# Designing a minibinder against a DUF2378 family protein: edits and what they did

The target is a DUF2378 family protein from Candidatus Edwardsbacteria.

Target sequence: MPKTKGTGIVWLRELIEYQGAEAEQQVAKALSPEDYKNYRAAMPINWISEESATNIYRAAGNILFAEKANVLEEVGRGMAKNNMTGIYSIFLKLVTIPFMLKQASRLWKTYHDSGKASVEEAQGQNRITFKVSDFSELPKEMRQVLRGYILGLSELVKAQNTRVELDESDPGEWRWVITWQ

Starting binder: MSKKEELREYLKKLQELAEKAKKDDDYFEEFFDFMEEMNDKFGDELTDDVAEKIKKILKAFLKLNQ

Predicted structure:
């Protein structure tokens, strides 16, 4: 069963708890008993099934980002920006979108136990493709979260007019095509 | 050990992990994990001179990963 780390769930849980008891009750109502158990028990070092994590992201995201056009992308965007204080703020002033996505591909196995990430860079064209292969079962909604995560990263490095196109035409290799100005 | 002395030990280890990551990609994950630990512990308390030292270490690391 494919799994991911609970770091994003911990962040979402903290936001829901900050909103208060009504938000906490809404999350509990929206989740199965098993998914709610995963939500409450999550820690950054825990491995949670991709499906359960996706259900949790949807449930918490619907509450936190109800007025946004794409709730799951806002979850991803927020996850990307969550830990970008202190030392990370220094790092972000030094890097480019291609460098960030290359490092994200190297770190894929740190956060996902399935699939292989890689990048394809179009030199001199302000274009890079982030790719995930060997993971055809990556949930559809998680692919939307990842699109939001990539958007969030690109916004942190101050790129202008970033666009991310999700190409789901080949489940053997999911593709996020990033362009900026 | 004072907080300043502890931070110096963290800076030394961050530098060491950056150098190891040049030679072995397996240390890239350890470098990032350690940077997260350091940020959790000191990220809200960085003085300008410490931030500049970190910036120099990160610049060197980025050149190693071009």
């Amino acid at each position: 069963m494919p799994k991911t780390k609970g770091t994003g769930i911990v962040w979402l849980r903290e936001l829901i708890e900050y909103q208060g008891a009504e938000a906490e009750q809404q999350v509990a109502k929206a989740l199965s008993p098993e998914d709610y158990k995963n939500y409450r028990a999550a820690m950054p070092i825990n491995w949670i099934s991709e499906e359960s994590a996706t259900n949790i992201y949807r449930a918490a995201g619907n509450i936190l980002f109800a007025e946004k056009a794409n709730v799951l992308e806002e979850v991803g965007r927020g996850m990307a920006k969550n830990n970008m204080t202190g030392i990370y703020s220094i790092f972000l002033k030094l890097v480019t979108i291609p460098f960030m996505l290359k490092q994200a591909s190297r770190l894929w196995k740190t956060y996902h136990d399935s699939g292989k990430a890689s990048v394809e860079e179009a030199q001199g064209q302000n274009r890079i493709t982030f790719k995930v292969s060997d993971f055809s079962e990556l949930p559809k909604e998680m692919r939307q979260v990842l699109r939001g995560y990539i958007l969030g990263l690109s916004e942190l490095v101050k790129a202008q007019n970033t666009r991310v196109e999700l190409d789901e035409s080949d489940p053997g290799e999911w593709r996020w095509v990033i362009t900026w100005q | 050990m004072s907080k300043k002395e502890e931070l110096r030990e963290y800076l030394k280890k961050l530098q060491e992990l950056a150098e190891k990551a040049k030679k072995d990609d397996d240390y890239f994950e350890e470098f990032f994990d350690f940077m997260e630990e350091m940020n959790d512990k000191f990220g809200d308390e960085l003085t300008d001179d410490v931030a500049e030292k970190i910036k120099k270490i990160l610049k060197a690391f980025l050149k190693l990963n071009q």

Nothing here was tested in a lab: the structures, and the effects described for each edit, are all the output of a structure prediction model.

## Trial 1: F32W

F32 sits on the binder's helix 2, where its ring lay against the target's L107. The replacement put tryptophan there, a larger aromatic that also carries an N–H group.

The variant ranked level with the starting design, which stayed the best design so far. W32 did reach more of the target, touching Y88 and F91 as well as L107, and the backbone of the binder's E36 gained a hydrogen bond to Y88. In exchange, the binder's M35 lost its contact with I87. That loss may have offset the gain, though the contacts alone don't settle it.

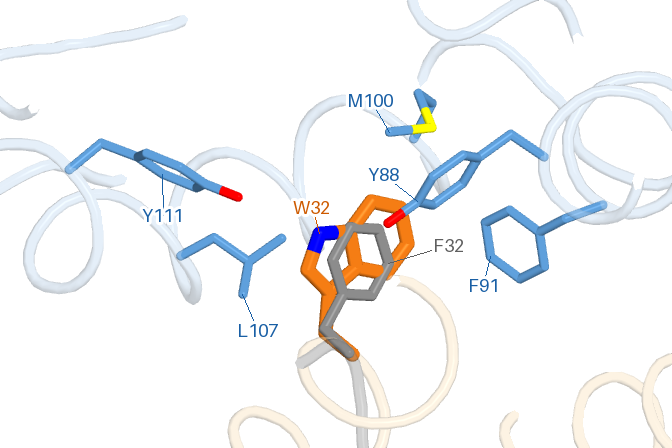
Close-up of F32W, with the old side chain in gray, the new one in orange and target residues Y88, F91, M100, L107 and Y111 in blue. In every panel, a dashed line is a polar contact in that particular model; a bond that most other predictions lack is treated as absent in the text.

## Trial 2: I54R

I54 is on helix 3 of the binder, packed against the target's I87 and I90. The replacement swapped this greasy side chain for arginine, which is long and positively charged.

Computed binding went down sharply, and I54 was kept. The model no longer settled on a trustworthy placement for the binder, so there are no new contacts to read. The probable reason is that a charge was being asked to sit against two isoleucines, which offer it nothing in return for lost water.

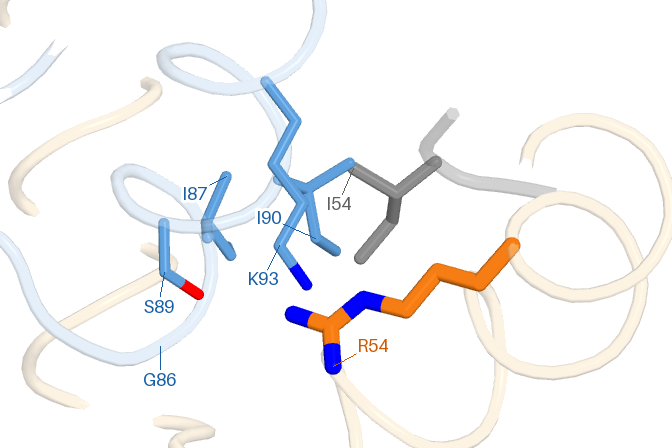
Close-up of I54R, the variant laid onto the earlier design's pose, with target residues G86, I87, S89, I90 and K93.

## Trial 3: K55M and K59S

Both positions are on helix 3. K55 lay along the target's I90 and L94, and K59 also rested on L94, presumably through the carbon-rich part of each lysine. The replacements were methionine at 55 and the much shorter serine at 59.

The pair was predicted to diminish binding, so both lysines stayed. M55 kept the contacts with I90 and L94, while S59 only grazed L94. The binder's N39 picked up a hydrogen bond to the backbone of the target's T85, but that was not enough to compensate. The shortened side chain at 59 may be the cause, but the edits were made together and neither can be blamed on its own.

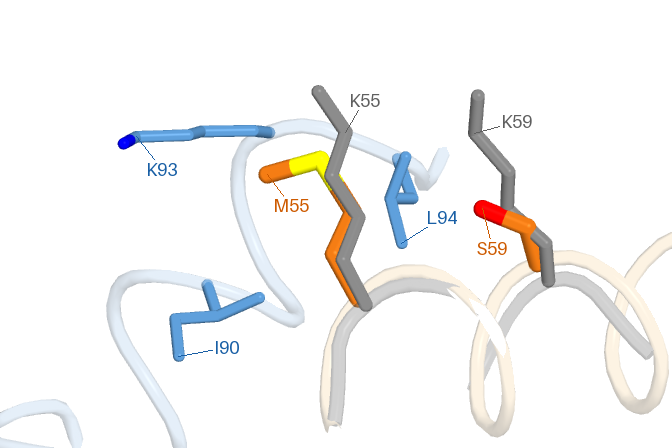
Close-up of K55M and K59S, with target residues I90, K93 and L94.

## Trial 4: D25E

D25, on helix 2, had no steady contact with the target. The replacement kept the negative charge and made the side chain one carbon longer.

This one ranked better, and E25 was carried forward. E25 came just within reach of the target's R106, and opposite charges attract, so the extra length is a plausible reason for the gain. There were changes further away too. The binder's Q66 now hydrogen-bonded to the backbone of L94 and T96 and packed against V95, while F28 lost Q103 and L46 lost G86.

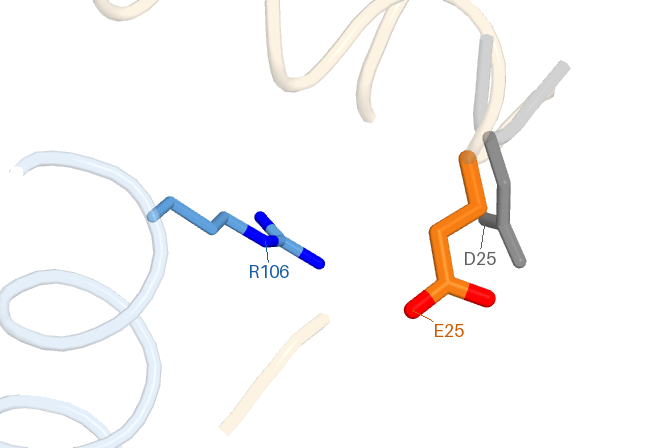
Close-up of D25E, the old binder laid onto the new pose, with target residue R106.

## Trial 5: L58M

L58 is on helix 3 and packed against the target's I90 and F91. Methionine is also nonpolar, but its chain is unbranched and more flexible.

The replacement was expected to hurt, and leucine stayed. Looking only at position 58, that is surprising, because M58 held on to I90 and F91 and added L94. The losses were elsewhere: the binder's F61 let go of F99, and Q66 lost its contacts with L94 and V95. Those may account for the drop, but the contacts don't show why this edit would cause them.

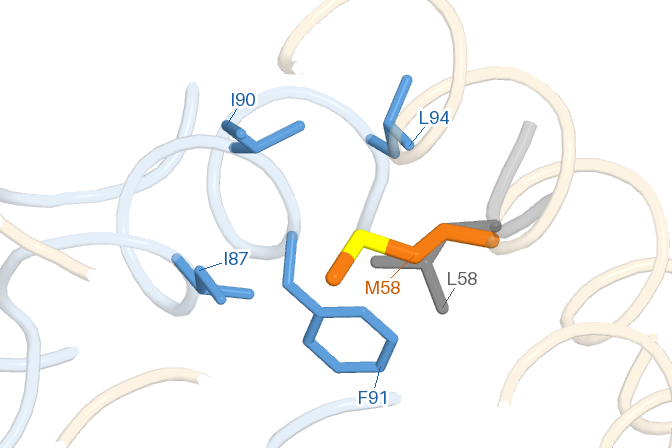
Close-up of L58M, with target residues I87, I90, F91 and L94.

## Trial 6: N39Q

N39, on helix 2, used its side chain to hydrogen-bond to the backbone of the target's I87, and it also packed on I87 and Y88. Glutamine has the same amide group on a longer chain.

The model saw essentially no difference, and asparagine was kept. Q39 still bonded to the backbone of I87, and added bonds to T85, both to its backbone and to its side chain. It no longer packed on I87, however, and elsewhere the binder's F32 and F61 both lost F99, while Q66 lost a hydrogen bond to T96. Keeping the amide probably preserved the essentials here.

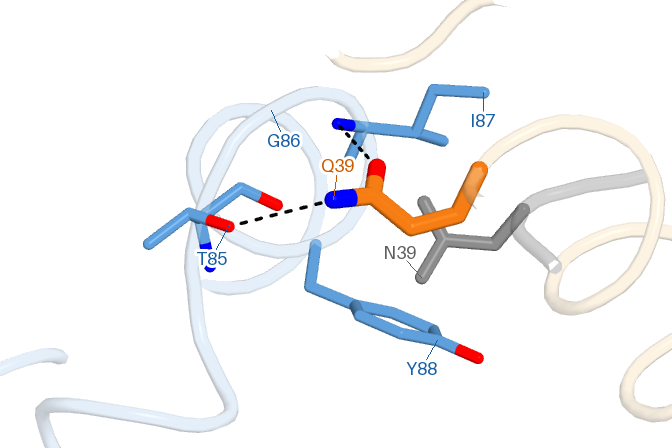
Close-up of N39Q, with target residues T85, G86, I87 and Y88.

## Trial 7: N39D and L62Q

This trial returned to N39, with the contacts just described, and paired it with L62 on helix 3. L62 was buried among the target's F91, L94, V95 and F99. The replacements were aspartate, which trades the amide for a negative charge, and glutamine, which puts a polar group where leucine had been.

The double variant was predicted to destabilize the complex severely, and neither edit was kept. No reliable pose came out of it. A polar side chain among those nonpolar neighbors is a likely problem, and the new charge at 39 may be another, but the trial can't separate them.

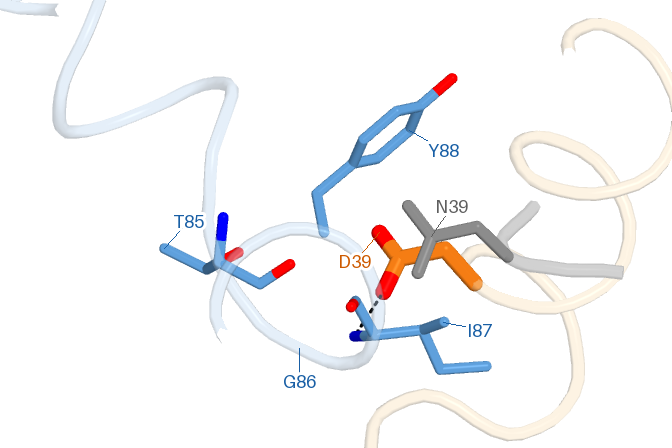
Close-up of N39D, with target residues T85, G86, I87 and Y88.

## Trial 8: F28I and F32D

Both residues are on helix 2. In the best design so far, F28 lay against the target's R106, and F32 against F91, F99 and Q103. The replacements were isoleucine at 28, which is greasy but not aromatic, and aspartate at 32, which is small and negatively charged.

Computed binding fell a long way, and both phenylalanines stayed. The binder again had no dependable position on the target. Aspartate facing F91 and F99 is the easier of the two to suspect, since a charge gains little from aromatic rings like these, but F28I was not tested alone.

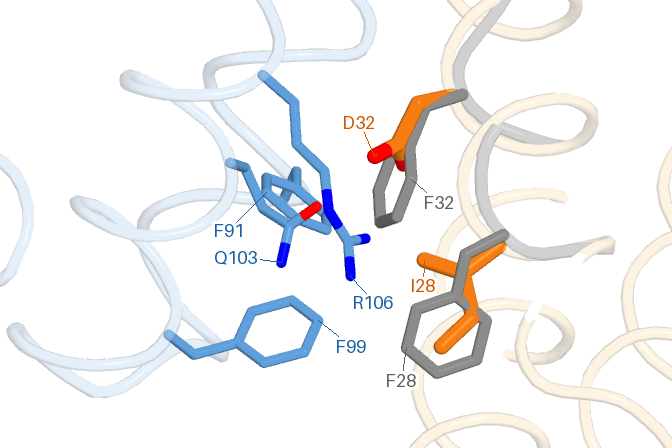
Close-up of F32D and F28I, the variant laid onto the earlier design's pose, with target residues F91, F99, Q103 and R106.

## Trial 9: E29P and L58F

E29, on helix 2, had no steady contact with the target at this stage. L58 was still packed on I90 and F91. The replacements were proline at 29 and phenylalanine at 58.

Together they were predicted to boost binding, and both were carried forward. P29 touched nothing on the target. F58 kept I90 and F91 and added I87, while the binder's E36 now packed on Y88 and F61 on F91. A larger, flat, nonpolar ring filling this patch is a reasonable explanation, but the part played by the proline remains unknown.

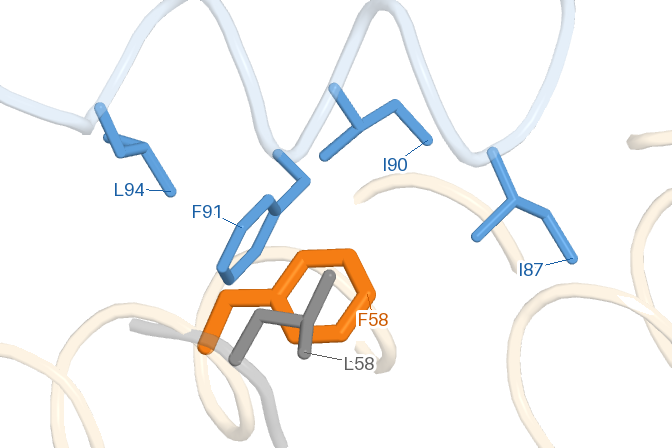
Close-up of L58F, with target residues I87, I90, F91 and L94.

## Trial 10: F58N

The new F58, on I87, I90 and F91, was replaced by asparagine, which is smaller and polar.

The variant ranked far worse, and phenylalanine stayed. The predicted complex lost its definition, leaving no contacts to compare. Asparagine probably fails here because it can neither fill the space of the ring nor suit such greasy surroundings.

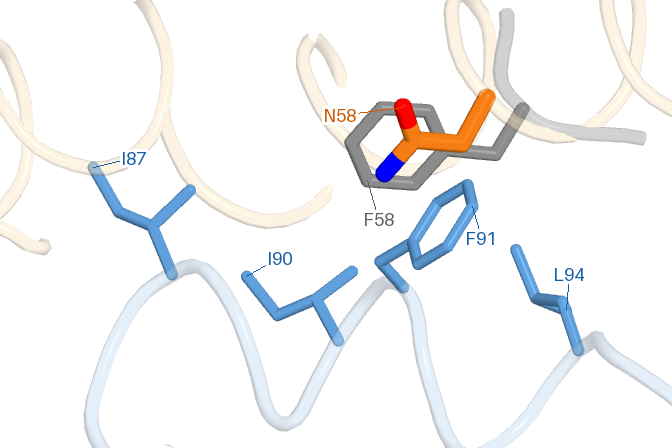
Close-up of F58N, with target residues I87, I90, F91 and L94.

## Trial 11: K59P

K59 on helix 3 was still resting on the target's L94. Here its replacement was proline.

This was expected to hurt badly, and lysine was kept. No pose could be trusted. Proline lacks the backbone N–H that a helix normally uses for its internal hydrogen bonds, so a disturbed helix 3 is the likely explanation.

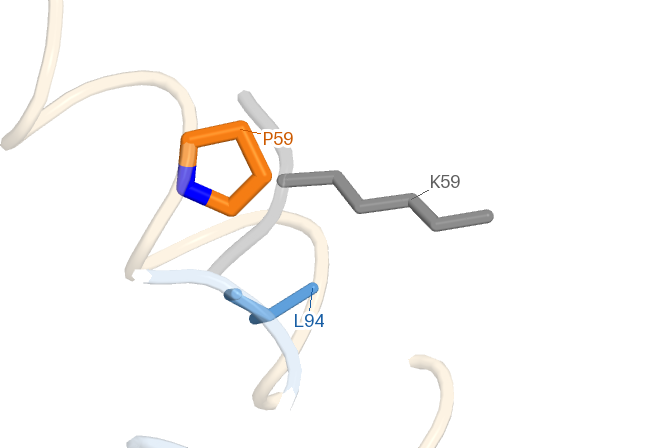
Close-up of K59P, with target residue L94.

## Trial 12: F58Y

Tyrosine is phenylalanine with a hydroxyl group added, so this replacement tested F58's contacts with I87, I90 and F91 with almost the same ring.

Computed binding went down, though not catastrophically, and F58 stayed. Y58 hydrogen-bonded to the backbone of I87 and packed on I90, F91 and L94, but no longer packed on I87. The binder's E25 also packed on R106. The added bond evidently did not pay for the change, perhaps because the polar hydroxyl sits poorly in a mostly nonpolar patch.

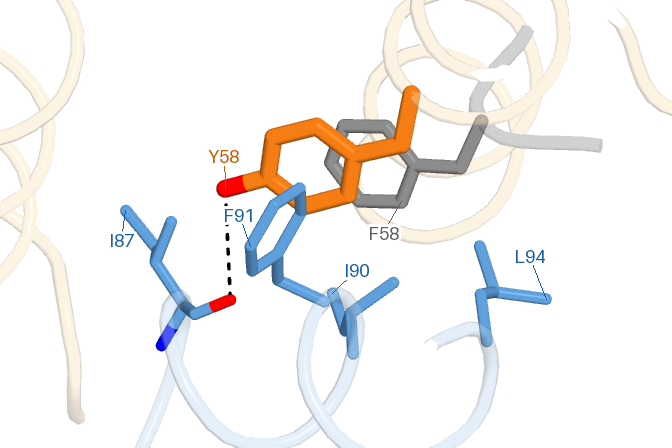
Close-up of F58Y, with target residues I87, I90, F91 and L94.

## Trial 13: L62Q and Q66F

L62 still packed on F91, L94, V95 and F99. Q66, in the loop at the binder's end, hydrogen-bonded to the backbone of L94 and T96 and packed on V95, T96 and F99. The replacements were glutamine at 62 and phenylalanine at 66.

The pair was predicted to destabilize the complex strongly, and neither was kept. Q62 touched only L94, with a hydrogen bond to its backbone, and F66 packed on L94 and F99 but had lost the bonds Q66 made. Less nonpolar contact at 62 and fewer hydrogen bonds at 66 could both contribute.

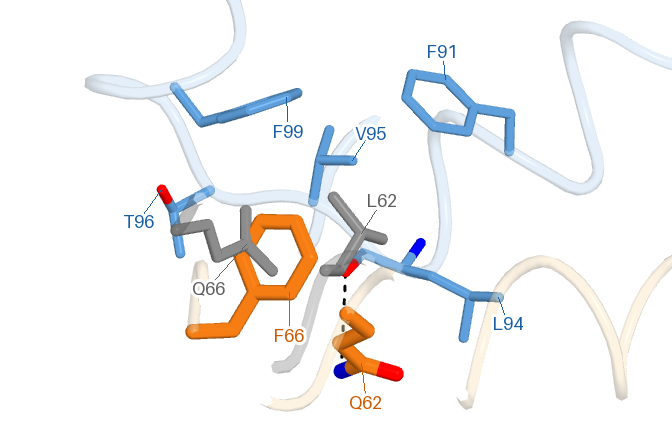
Close-up of L62Q and Q66F, with target residues F91, L94, V95, T96 and F99.

## Trial 14: F28Y

F28, on helix 2, was packed on the target's Q103. The replacement again added a hydroxyl to the ring.

Predicted binding barely moved, and F28 stayed. Y28 kept Q103 and also touched F99. Since the aromatic ring was retained, a small effect is unsurprising.

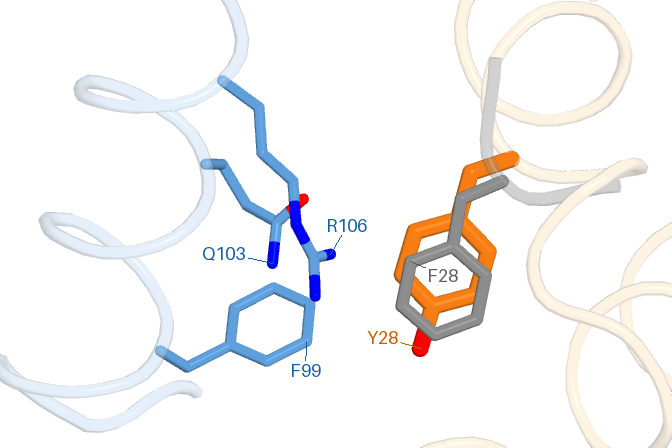
Close-up of F28Y, with target residues F99, Q103 and R106.

## Trial 15: F58W

F58, still on I87, I90 and F91, was replaced by tryptophan, the bulkiest of the aromatic side chains.

The result ranked far worse, so phenylalanine stayed. The model gave no confident placement, and so no contacts to inspect. Tryptophan may simply be too big for the space that phenylalanine fills.

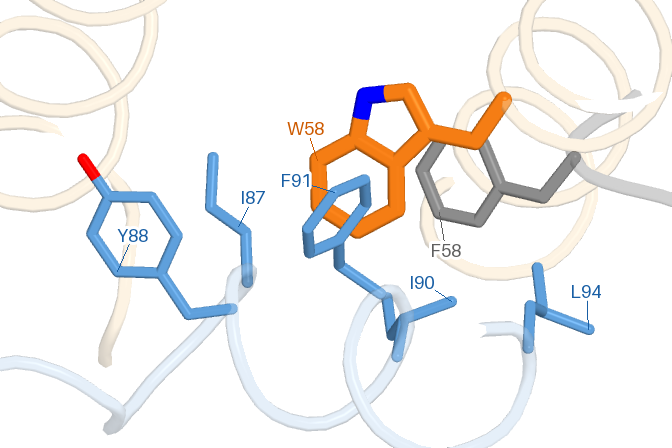
Close-up of F58W, with target residues I87, Y88, I90, F91 and L94.

## Trial 16: F32W

This is the replacement from Trial 1, now made in a binder that carried E25, P29 and F58. F32 was packed on the target's F91 and Q103.

This time it was predicted to boost binding by a wide margin, and W32 was carried forward. It packed on M84, Y88, F91, M100 and L107 and hydrogen-bonded to Y111, while its backbone bonded to Y88. P29 now packed on R106. Tryptophan's size and its N–H group plausibly explain the gain, but which of the earlier changes made room for it is not known.

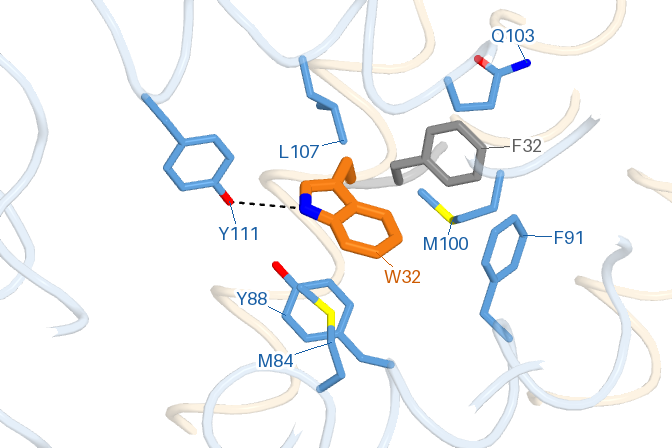
Close-up of F32W, with target residues M84, Y88, F91, M100, Q103, L107 and Y111.

## Trial 17: N65Q

N65, near the end of helix 3, had no steady contact with the target. Glutamine lengthened it by one carbon.

The variant ranked about the same, and asparagine stayed. Q65 made no steady contact either, which fits the lack of effect.

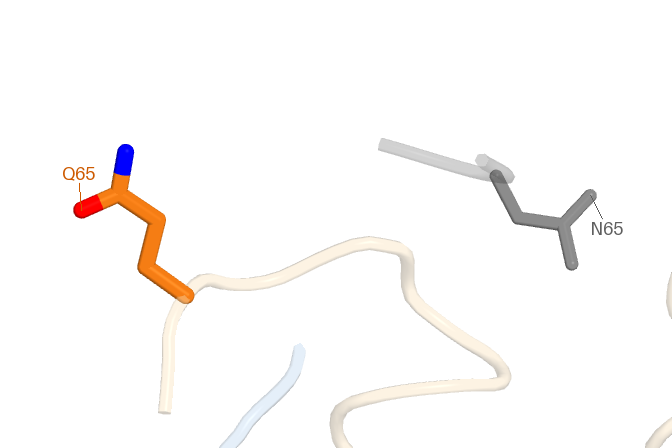
Close-up of N65Q, the old binder laid onto the new pose, with no target residue close enough to be drawn.

## Trial 18: W32F and K55E

W32 had the broad set of contacts described in Trial 16, and K55 lay on I90 and L94. The replacements put phenylalanine back at 32 and turned the positive charge at 55 into a negative one.

Computed binding dropped steeply, and neither edit was kept. F32 reached only F91, Q103 and L107, and E55 lost L94. Trial 16 had already shown how much was gained by going from F32 to W32 in this same binder, so undoing that step is enough to expect a large loss. What K55E added is unclear.

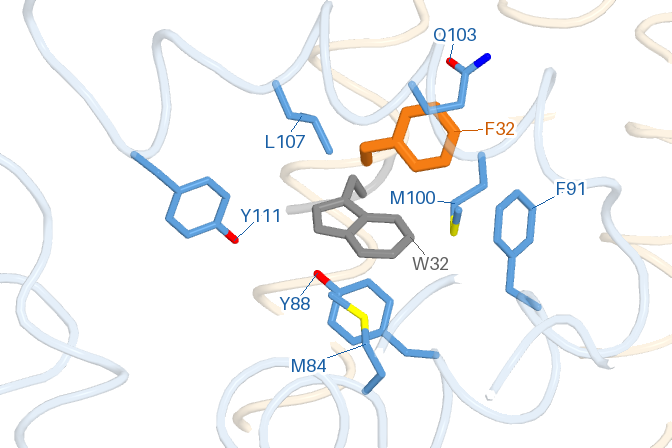
Close-up of W32F, with target residues M84, Y88, F91, M100, Q103, L107 and Y111.

## The best design overall

The best design carries D25E, E29P, F32W and L58F, and its computed binding is far stronger than the starting binder's.

Final binder: MSKKEELREYLKKLQELAEKAKKDEDYFPEFWDFMEEMNDKFGDELTDDVAEKIKKIFKAFLKLNQ

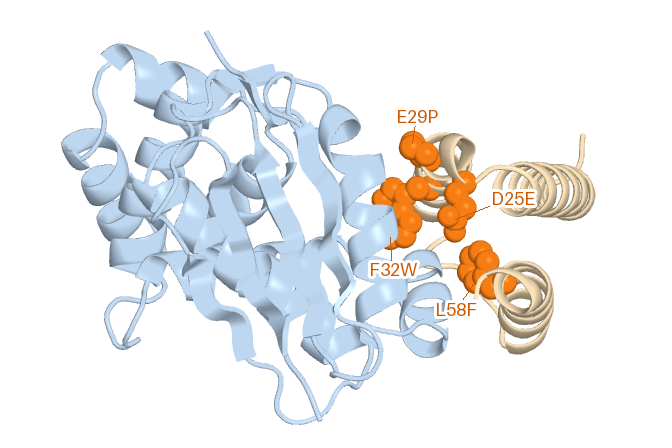
The whole final complex, with the target in pale blue, the binder in pale orange and the side chains that differ from the start as orange spheres.

## What this target wants from a binder

The predictions favor a binder that lays two helices over a largely nonpolar surface, with a few polar contacts at the edges.

On helix 3, position 58 faces I87, I90 and F91 and is the pickiest site tested. Phenylalanine is favored, although it arrived together with E29P. Methionine ranked below leucine, and against phenylalanine, tyrosine was worse and asparagine and tryptophan far worse. Position 54, against I87 and I90, needs a greasy side chain and should not be given arginine. Position 62 appears to want leucine: glutamine was present in two badly ranked variants, though never alone. Lysines at 55 and 59 are worth keeping for their contact with L94, and proline should be avoided at 59.

On helix 2, position 32 favors tryptophan, which can span M84 to L107 and bond to Y111. Its benefit depended on the rest of the binder, so an edit that does nothing early may deserve a second try later. Aspartate there looks risky, though it was tried only alongside F28I. Position 28 accepts phenylalanine or tyrosine. Position 39 wants an amide, from asparagine or glutamine, to bond to the backbone of I87; aspartate is doubtful, having been tested only with L62Q.

At the edge, glutamate at 25 is favored over aspartate, and in the final model it forms a salt bridge with R106.